# A nanobody interface on the DUF4431 domain-containing protein of Morganella morganii

The binder covers a surface of this protein where nonpolar side chains on short strands lie among loops, some rich in acidic residues and another in histidines. The binder is a 113-residue nanobody (VHH), numbered sequentially along its chain rather than by an antibody scheme. All structures and binding effects are computed, and none is measured.

Target sequence: MTLTGTLKRVVFPGPPNYESVEEGDEPEPYWVLFTKAPLTCIKDSPDWGSNDQFQLIVRGDFYSKNQHYLNQQVSVTGEMFYAETGHHHTPVLIDVTAIKGVKVISPSDNH

Starting design: DVQLVESGGGLVQPGGSLRLSCAASESISPNTLMAWYRQGPGEQRELVAVILLDGSTLYADSVKGRFTISRDNAKNMVYLLMSNLRPEDTAVYYCNRFNKGPWGQGTQVTVSS

The two are predicted to dock like this:
Amino acid sequence: MTLTGTLKRVVFPGPPNYESVEEGDEPEPYWVLFTKAPLTCIKDSPDWGSNDQFQLIVRGDFYSKNQHYLNQQVSVTGEMFYAETGHHHTPVLIDVTAIKGVKVISPSDNH
Amino acid sequence: DVQLVESGGGLVQPGGSLRLSCAASESISPNTLMAWYRQGPGEQRELVAVILLDGSTLYADSVKGRFTISRDNAKNMVYLLMSNLRPEDTAVYYCNRFNKGPWGQGTQVTVSS
Repeated sequence: MTLTGTLKRVVFPGPPNYESVEEGDEPEPYWVLFTKAPLTCIKDSPDWGSNDQFQLIVRGDFYSKNQHYLNQQVSVTGEMFYAETGHHHTPVLIDVTAIKGVKVISPSDNH
Repeated sequence: DVQLVESGGGLVQPGGSLRLSCAASESISPNTLMAWYRQGPGEQRELVAVILLDGSTLYADSVKGRFTISRDNAKNMVYLLMSNLRPEDTAVYYCNRFNKGPWGQGTQVTVSS
């Protein structure tokens, strides 16, 4: 499955309460892909087709190798799945196998 | 154990409206996704609505167009505005951080003539 969107780093609150890092919960930084349109290639309910935010599950040195993609339009390939554990912060996640850049040209990008 | 308290349920006729409230005892990060769930008689708890990052919202197909989730971080509140209620919406409604436990007592919504 290949998704296209903007890649951002988000710090979620983690254990023990999953409420607030400022109040003592562990910071859980993950990368999240924000798509511009709902998915049309996923048939299963209830809400994958409306979801536009996907936490990435990555392995090894993925973060260190791919820092240059943050805040960029990218294409991410991987296997999608529903949230299963408390460390899964978006309803649908992608278990990443590949990433590449996508060149986006618009008049607003020239400002 | 419960840090979130649901309220606003009640008995309502089909076609009616209710606003559910969820009061948090402490400030909750805007990066924590907040959700409403419901559990009908003899059914498993199901996701009804989620406030995603940046305020985007996600709804179960069965409530889309009738329910609206919102949050007020200054008041530590999450809301579910329910409109055009149907008997099938009868359930105990729960508020929580998305995909987290434990669960509160919820608030009962009963849609019946």

Each variant is built on the best design so far, the working design, and compared with it. Mutations always refer to the binder.

## CDR2 and CDR1 at the target's strands and acidic loop

The first variant is L52F, in CDR2, where the leucine rests against target Q53 and P91. Predicted binding is weaker than for the starting design. Phenylalanine keeps both partners, but neighboring binder L53 loses target V32 and F34 and its backbone hydrogen bond to Q53. The larger ring probably displaces the loop, and a new bond from binder S56 to Q53 does not compensate.

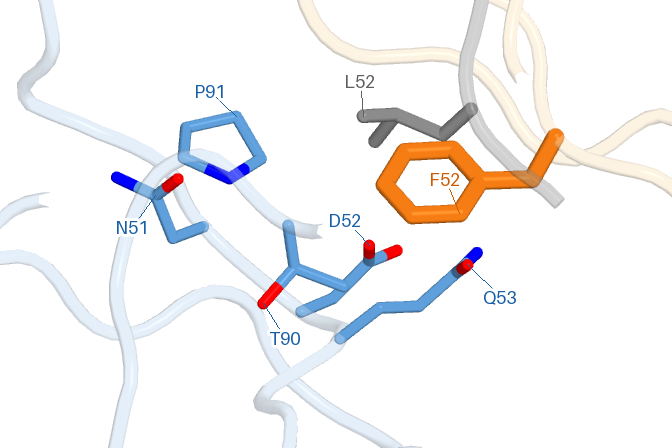
L52F near target Q53 and P91, with the old side chain in gray, the new one in orange and target residues in blue. Only one of the repeated predictions is pictured each time, with dashes for its possible hydrogen bonds; the text goes by what most predictions agree on, which may be fewer bonds.

The next variant combines S27Y, N31Y and T32A in CDR1 with F98L in CDR3. S27 and T32 only graze the target, N31 contacts target V10 and hydrogen-bonds to the V11 backbone, and F98 lies against target A83, H89, T90 and P91. What the set produces in the model is essentially unaltered binding, and it is not kept. Y27 gains target S20, while Y31 loses the V11 bond and L98 loses A83 and H89. Gains and losses may cancel.

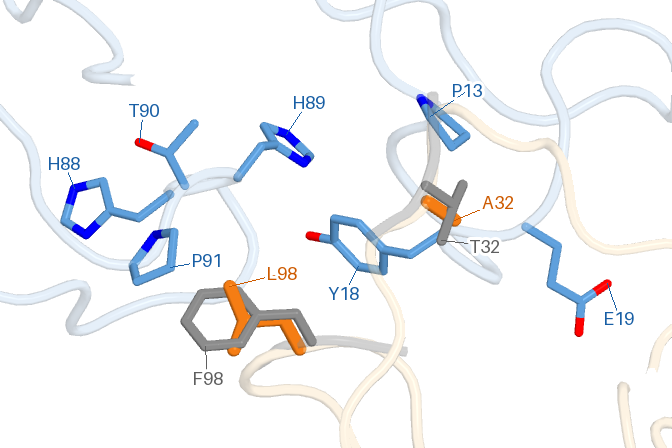
F98L and T32A, with target P13, Y18, E19 and H88 to P91.

E26R changes a CDR1 glutamate that sits close to the like charges of target E19 and E23. With this mutation, predicted affinity rises. The arginine forms a salt bridge with E19, so repulsion likely gives way to attraction. E26R enters the working design.

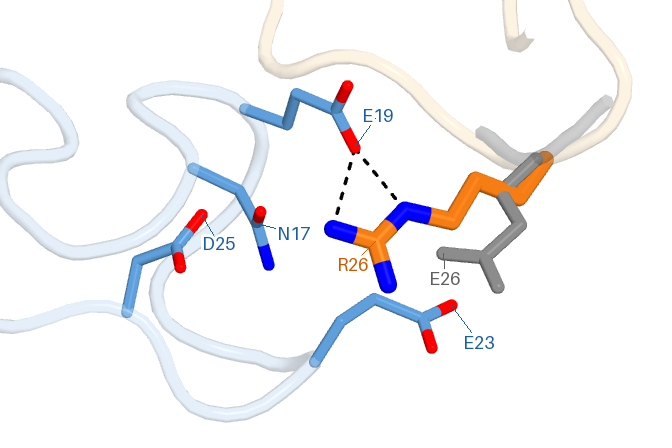
E26R beside target N17, E19, E23 and D25.

S29G removes a CDR1 side chain that contacts target P13, at a position whose backbone hydrogen-bonds to that of target E19. The modeled complex suggests that this loosens binding. The backbone bond survives but the P13 contact disappears, which plausibly accounts for the cost in this setting.

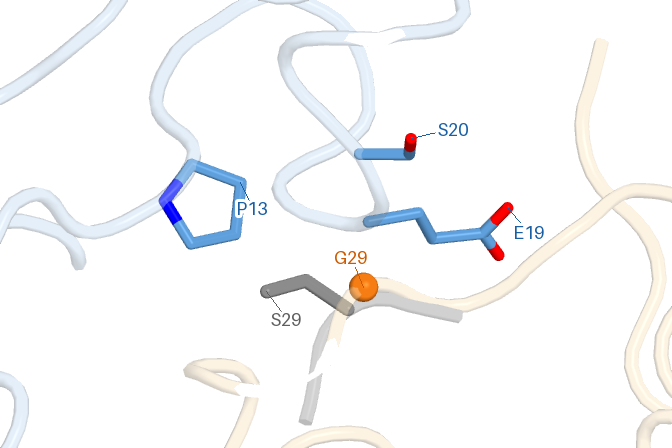
S29G with target P13, E19 and S20.

T32V replaces a CDR1 threonine that only brushes target P13, Y18 and E19. Here the model expects binding to strengthen. Valine, similar in shape but with a methyl in place of the hydroxyl, settles against P13 and E19. A nonpolar group probably suits the proline ring better. T32V is carried forward.

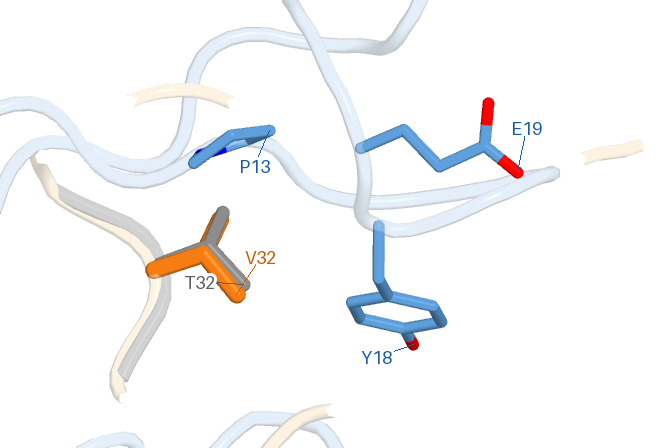
T32V with target P13, Y18 and E19.

L53I alters the CDR2 leucine that sits among target V10, F12, V32 and F34 and makes a backbone hydrogen bond to target Q53. The mutation appears neutral for predicted binding, and leucine stays. Isoleucine loses target V32 but keeps the rest, while nearby CDR2 contacts shuffle. The patch seems to accept either aliphatic isomer.

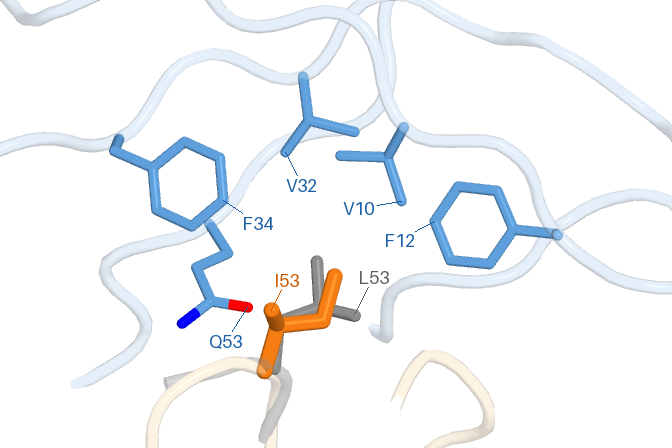
L53I among target V10, F12, V32, F34 and Q53.

## Combinations across the CDRs and the charge at position 26

V32R, L33H, D54S and K100V are tested together. Binder V32 contacts target P13 and E19, and L33 skims target H89 to P91. Binder D54 hydrogen-bonds to target Q53 near the like charge of D52, and K100 lies against target Y18 and G86, bonding to the G86 backbone. Against the working design, predicted binding is weaker. R32 and H33 form hydrogen bonds to H89, and S54 adds one to D52. However, V100 loses G86, and binder L53 loses target V10 and F34. The new polar contacts apparently fail to repay these losses.

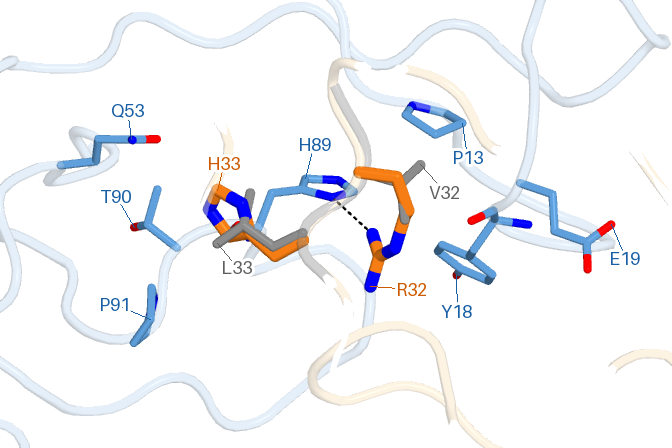
V32R and L33H, with target P13, Y18, E19, Q53 and H89 to P91.

R26E restores glutamate at position 26, where the arginine in the current model only lightly touches target E19 and E23. The computed result is weaker binding. E26 again sits near the negative charge of E19. This suggests that avoiding repulsion matters even when the salt bridge is not steadily formed.

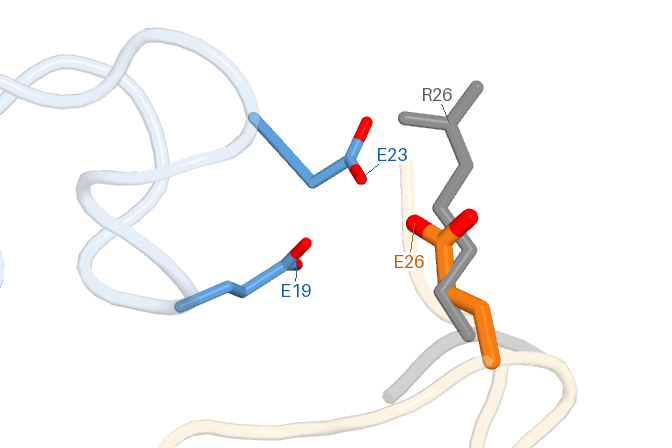
R26E beside target E19 and E23.

The next variant carries S29T, V50G, L53M and L58F. Binder S29 contacts target P13 and E19, V50 touches target W48, L53 fills the nonpolar patch, and L58 lies along target W48, S50 and N51. With these mutations, predicted affinity falls sharply. The model finds no reliable binding arrangement, so contacts cannot show which change is responsible.

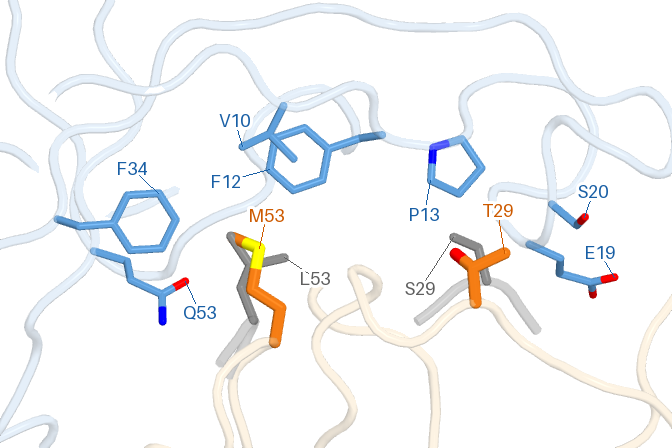
L53M and S29T, with target V10, F12, P13, E19, S20, F34 and Q53.

S29R, N31G, R97G and F98G span CDR1 and CDR3. Binder S29 and N31 contact the target's V10 to P13 stretch, R97 forms a salt bridge with target E19 and bonds to the N17 backbone, and F98 covers target A83 and H89 to P91. Modeling suggests that the combination greatly loosens binding. The complex cannot be placed with confidence. Three glycines strip away interacting side chains and may make the loops more flexible, though no single effect is isolated.

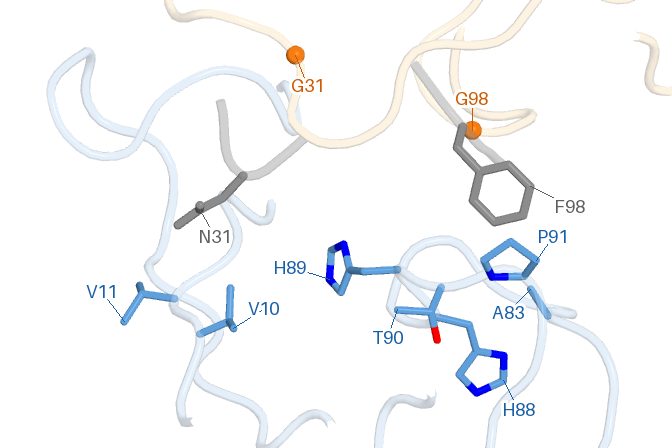
F98G and N31G laid onto the earlier design's pose, with target V10, V11, A83 and H88 to P91.

S29N, V50F, L52F and D54K alter the residues that face target P13 and E19, W48, Q53 and P91, and D52 and Q53, respectively. The model expects binding to drop steeply. It yields no dependable structure for the complex. L52F is unfavorable alone and may contribute, but the roles of the others are unresolved.

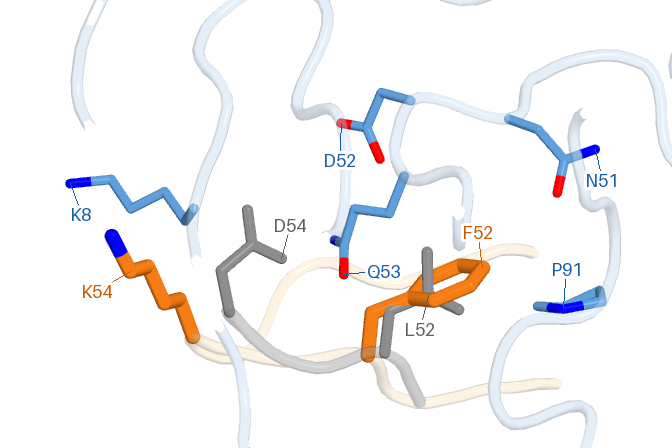
L52F and D54K, with target K8, N51, D52, Q53 and P91.

I28L, S29G, D54L and G55D pair two CDR1 mutations with two in CDR2. Binder I28 barely reaches target E19, S29 contacts target P13 and E19, D54 bonds to target Q53 while near the acidic D52, and G55 has no steady partner. In the calculations, this set appears to boost binding, and all four mutations join the working design.

L28 now lies against E19, and G29 keeps its backbone bond there. L54 reaches target F34 and removes the like-charge pairing with D52, while D55 makes no steady contact. Binder N31 also gains target F12, L53 gains packing on Q53, and S56 bonds to D52. Added packing and relief of repulsion are plausible causes, but no mutation can be credited individually. S29G, unfavorable alone, may be offset or accommodated by the others.

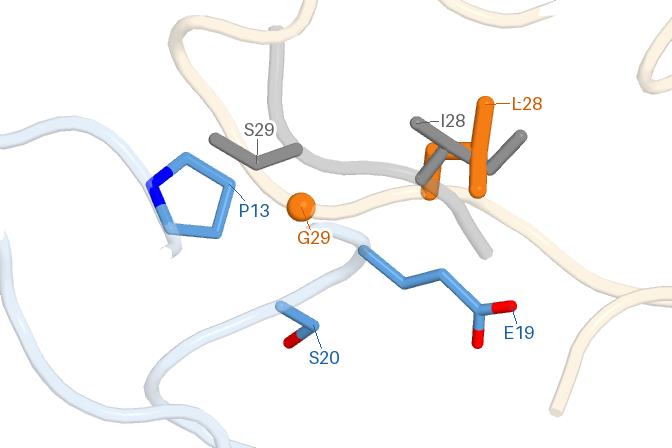
S29G and I28L, with target P13, E19 and S20.

## The nonpolar patch and its rim

V32R, L52S, L53S and K100L are introduced together. Binder V32 rests on target P13, L52 on Q53 and P91, L53 on V10, F12, F34 and Q53, and K100 on Y18 and G86. Relative to the working design, predicted binding is far weaker. No trustworthy pose emerges. Exchanging two central leucines for small polar serines probably leaves the patch poorly covered, although the other mutations may share the cost.

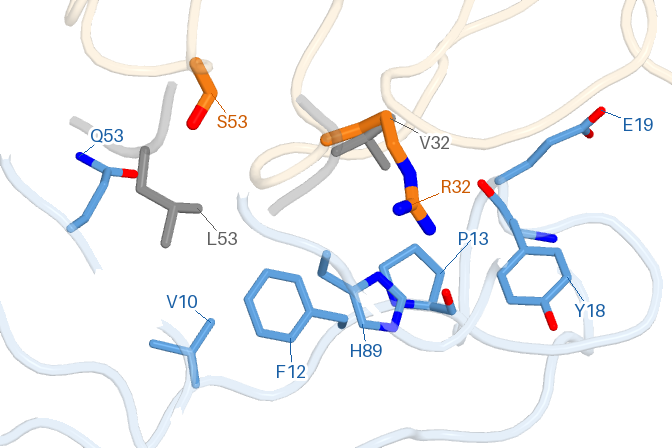
L53S and V32R laid onto the earlier design's pose, with target V10, F12, P13, Y18, E19, Q53 and H89.

L33R replaces a CDR1 leucine in only marginal contact with target F12, H89, T90 and P91. What it produces in the model is much weaker binding. Arginine contacts F12 and H89 and bonds to the H89 backbone, while binder F98 loses target A83. The contacts do not explain so large an effect. One possibility is that a charge is being buried without an acidic partner.

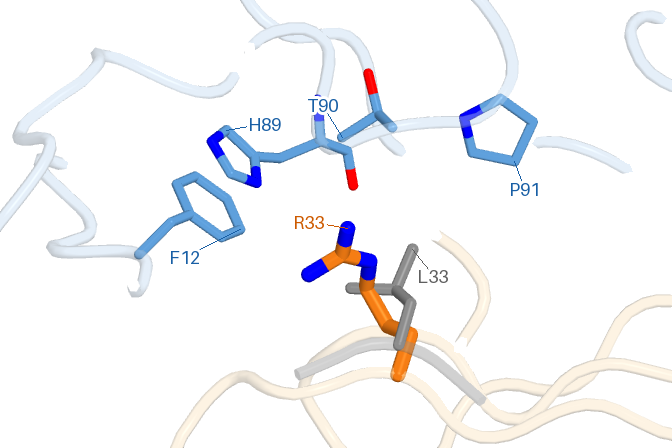
L33R with target F12, H89, T90 and P91.

N31D changes the CDR1 asparagine that touches target V10 and F12 and hydrogen-bonds to the V11 backbone. With this mutation, computed affinity falls. Aspartate retains only V10. It lacks the amide's hydrogen-bond donor and brings a charge to a nonpolar strand. The charge may matter most, since tyrosine also loses the V11 bond yet is tolerated in an earlier combination.

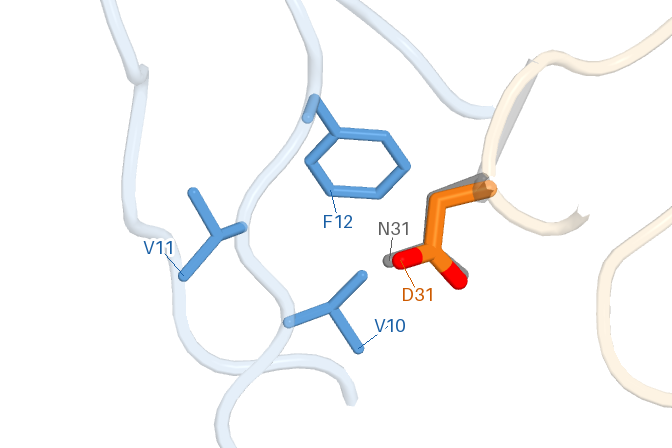
N31D beside target V10, V11 and F12.

The next variant combines R26Y, G29P, Y59D and K100T. Binder R26 forms a salt bridge with target E19, G29 and Y59 make backbone hydrogen bonds with target E19 and G49 respectively, and K100 engages target Y18 and G86. The modeled complex points to much looser binding. Y26 offers E19 only a hydrogen bond, and P29, which has no backbone NH, loses its bond there. D59 loses G49, T100 loses G86, and binder L28 slips off E19. The decline likely reflects several losses together.

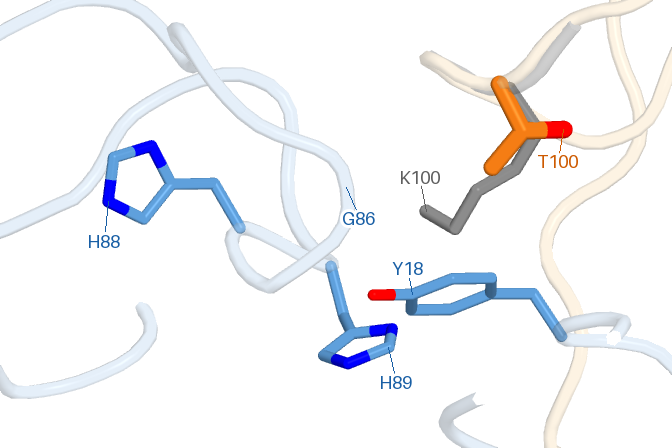
K100T with target Y18, G86, H88 and H89.

L53F enlarges the leucine that contacts target V10, F12, F34 and Q53. For this mutation, the model expects binding to fall. Phenylalanine keeps the same partners and the backbone bond to Q53, so contacts do not explain the result. As isoleucine is tolerated, the rigid ring may simply fit less well than an aliphatic chain.

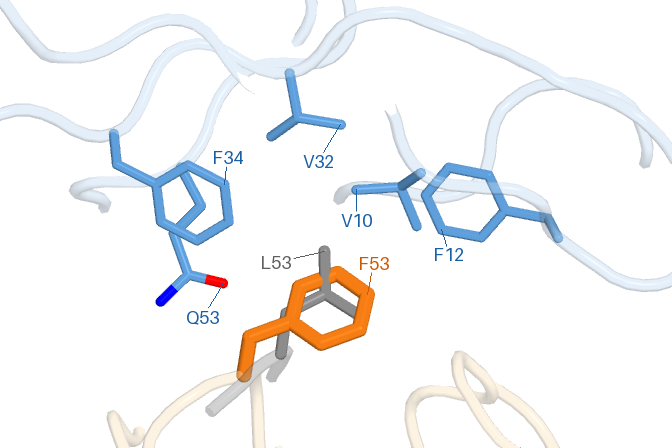
L53F among target V10, F12, V32, F34 and Q53.

## CDR2 and the target's W48 loop

R26W, V50G, L53I and Y59Q form the next variant. Binder R26 pairs with target E19, V50 now has no steady partner, L53 occupies the nonpolar patch, and Y59 bonds through its backbone to target G49. The combination appears to compromise predicted binding severely. W26 touches E19 without a salt bridge, and binder V2, L28 and G29 all lose interactions with that glutamate. I53 loses target V10, and Q59 loses the G49 bond. Since L53I alone is neutral in an earlier background, the weakened hold on E19 is a likelier cause, though it is not isolated.

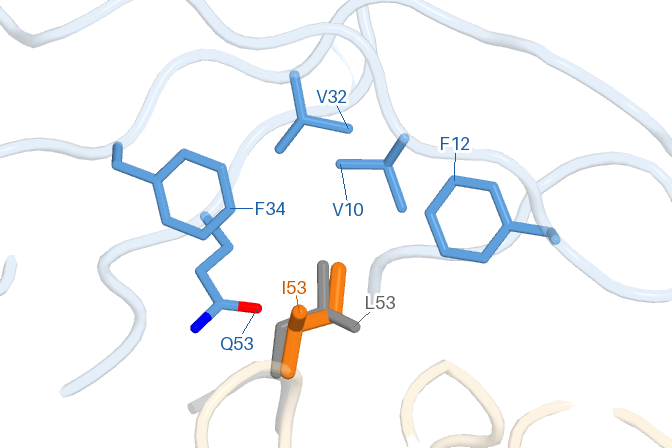
L53I with target V10, F12, V32, F34 and Q53.

Y59S shortens the CDR2 residue whose backbone hydrogen-bonds to target G49. Compared with the working design, predicted binding is about equivalent, and tyrosine stays. Serine loses the bond and only grazes target D47, suggesting that this contact contributes little.

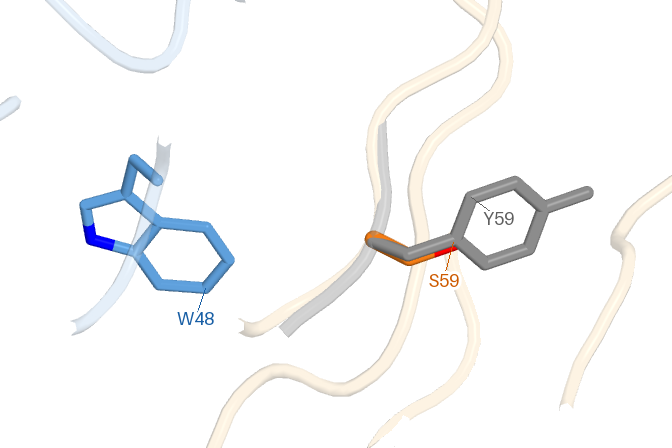
Y59S near target W48.

## The assembled interface

The best design carries E26R, I28L, S29G, T32V, D54L and G55D. It is predicted to bind far better than the starting design, with a confidently modeled interface.

Final design: DVQLVESGGGLVQPGGSLRLSCAASRSLGPNVLMAWYRQGPGEQRELVAVILLLDSTLYADSVKGRFTISRDNAKNMVYLLMSNLRPEDTAVYYCNRFNKGPWGQGTQVTVSS

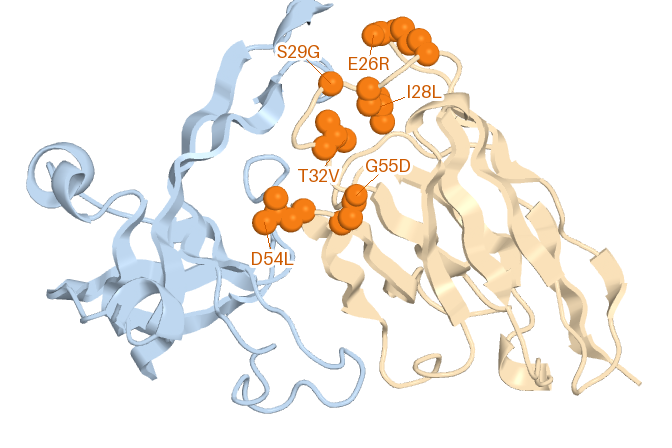
The whole final complex, with the target in pale blue, the binder in pale orange and the side chains that differ from the start as orange spheres.

The predictions favor a binder that surrounds target E19 with positive charge and close packing. Binder R26 and R97 form salt bridges to it, supported by L28, V2 and the backbone of G29. Beside this site, they favor a small nonpolar valine at position 32 against target P13, and a neutral asparagine at 31 along the V10 to F12 strand.

On the patch formed by target V10, F12, F34 and P91, the predictions favor aliphatic side chains: leucine at binder position 52, and leucine or isoleucine at 53. L54 extends this coverage, although its support comes only from a combination. Binder L58 covers the target's W48 loop, and F98, N99 and K100 engage the stretch from target A83 to P91, but these are not tested singly. Position 59 tolerates serine.

The predictions disfavor an acid at binder position 26 or 31, phenylalanine at 52 or 53, arginine at 33, and combinations that remove several interacting side chains at once. Added hydrogen bonds bring no predicted benefit in the variants where they come with lost packing on the nonpolar patch.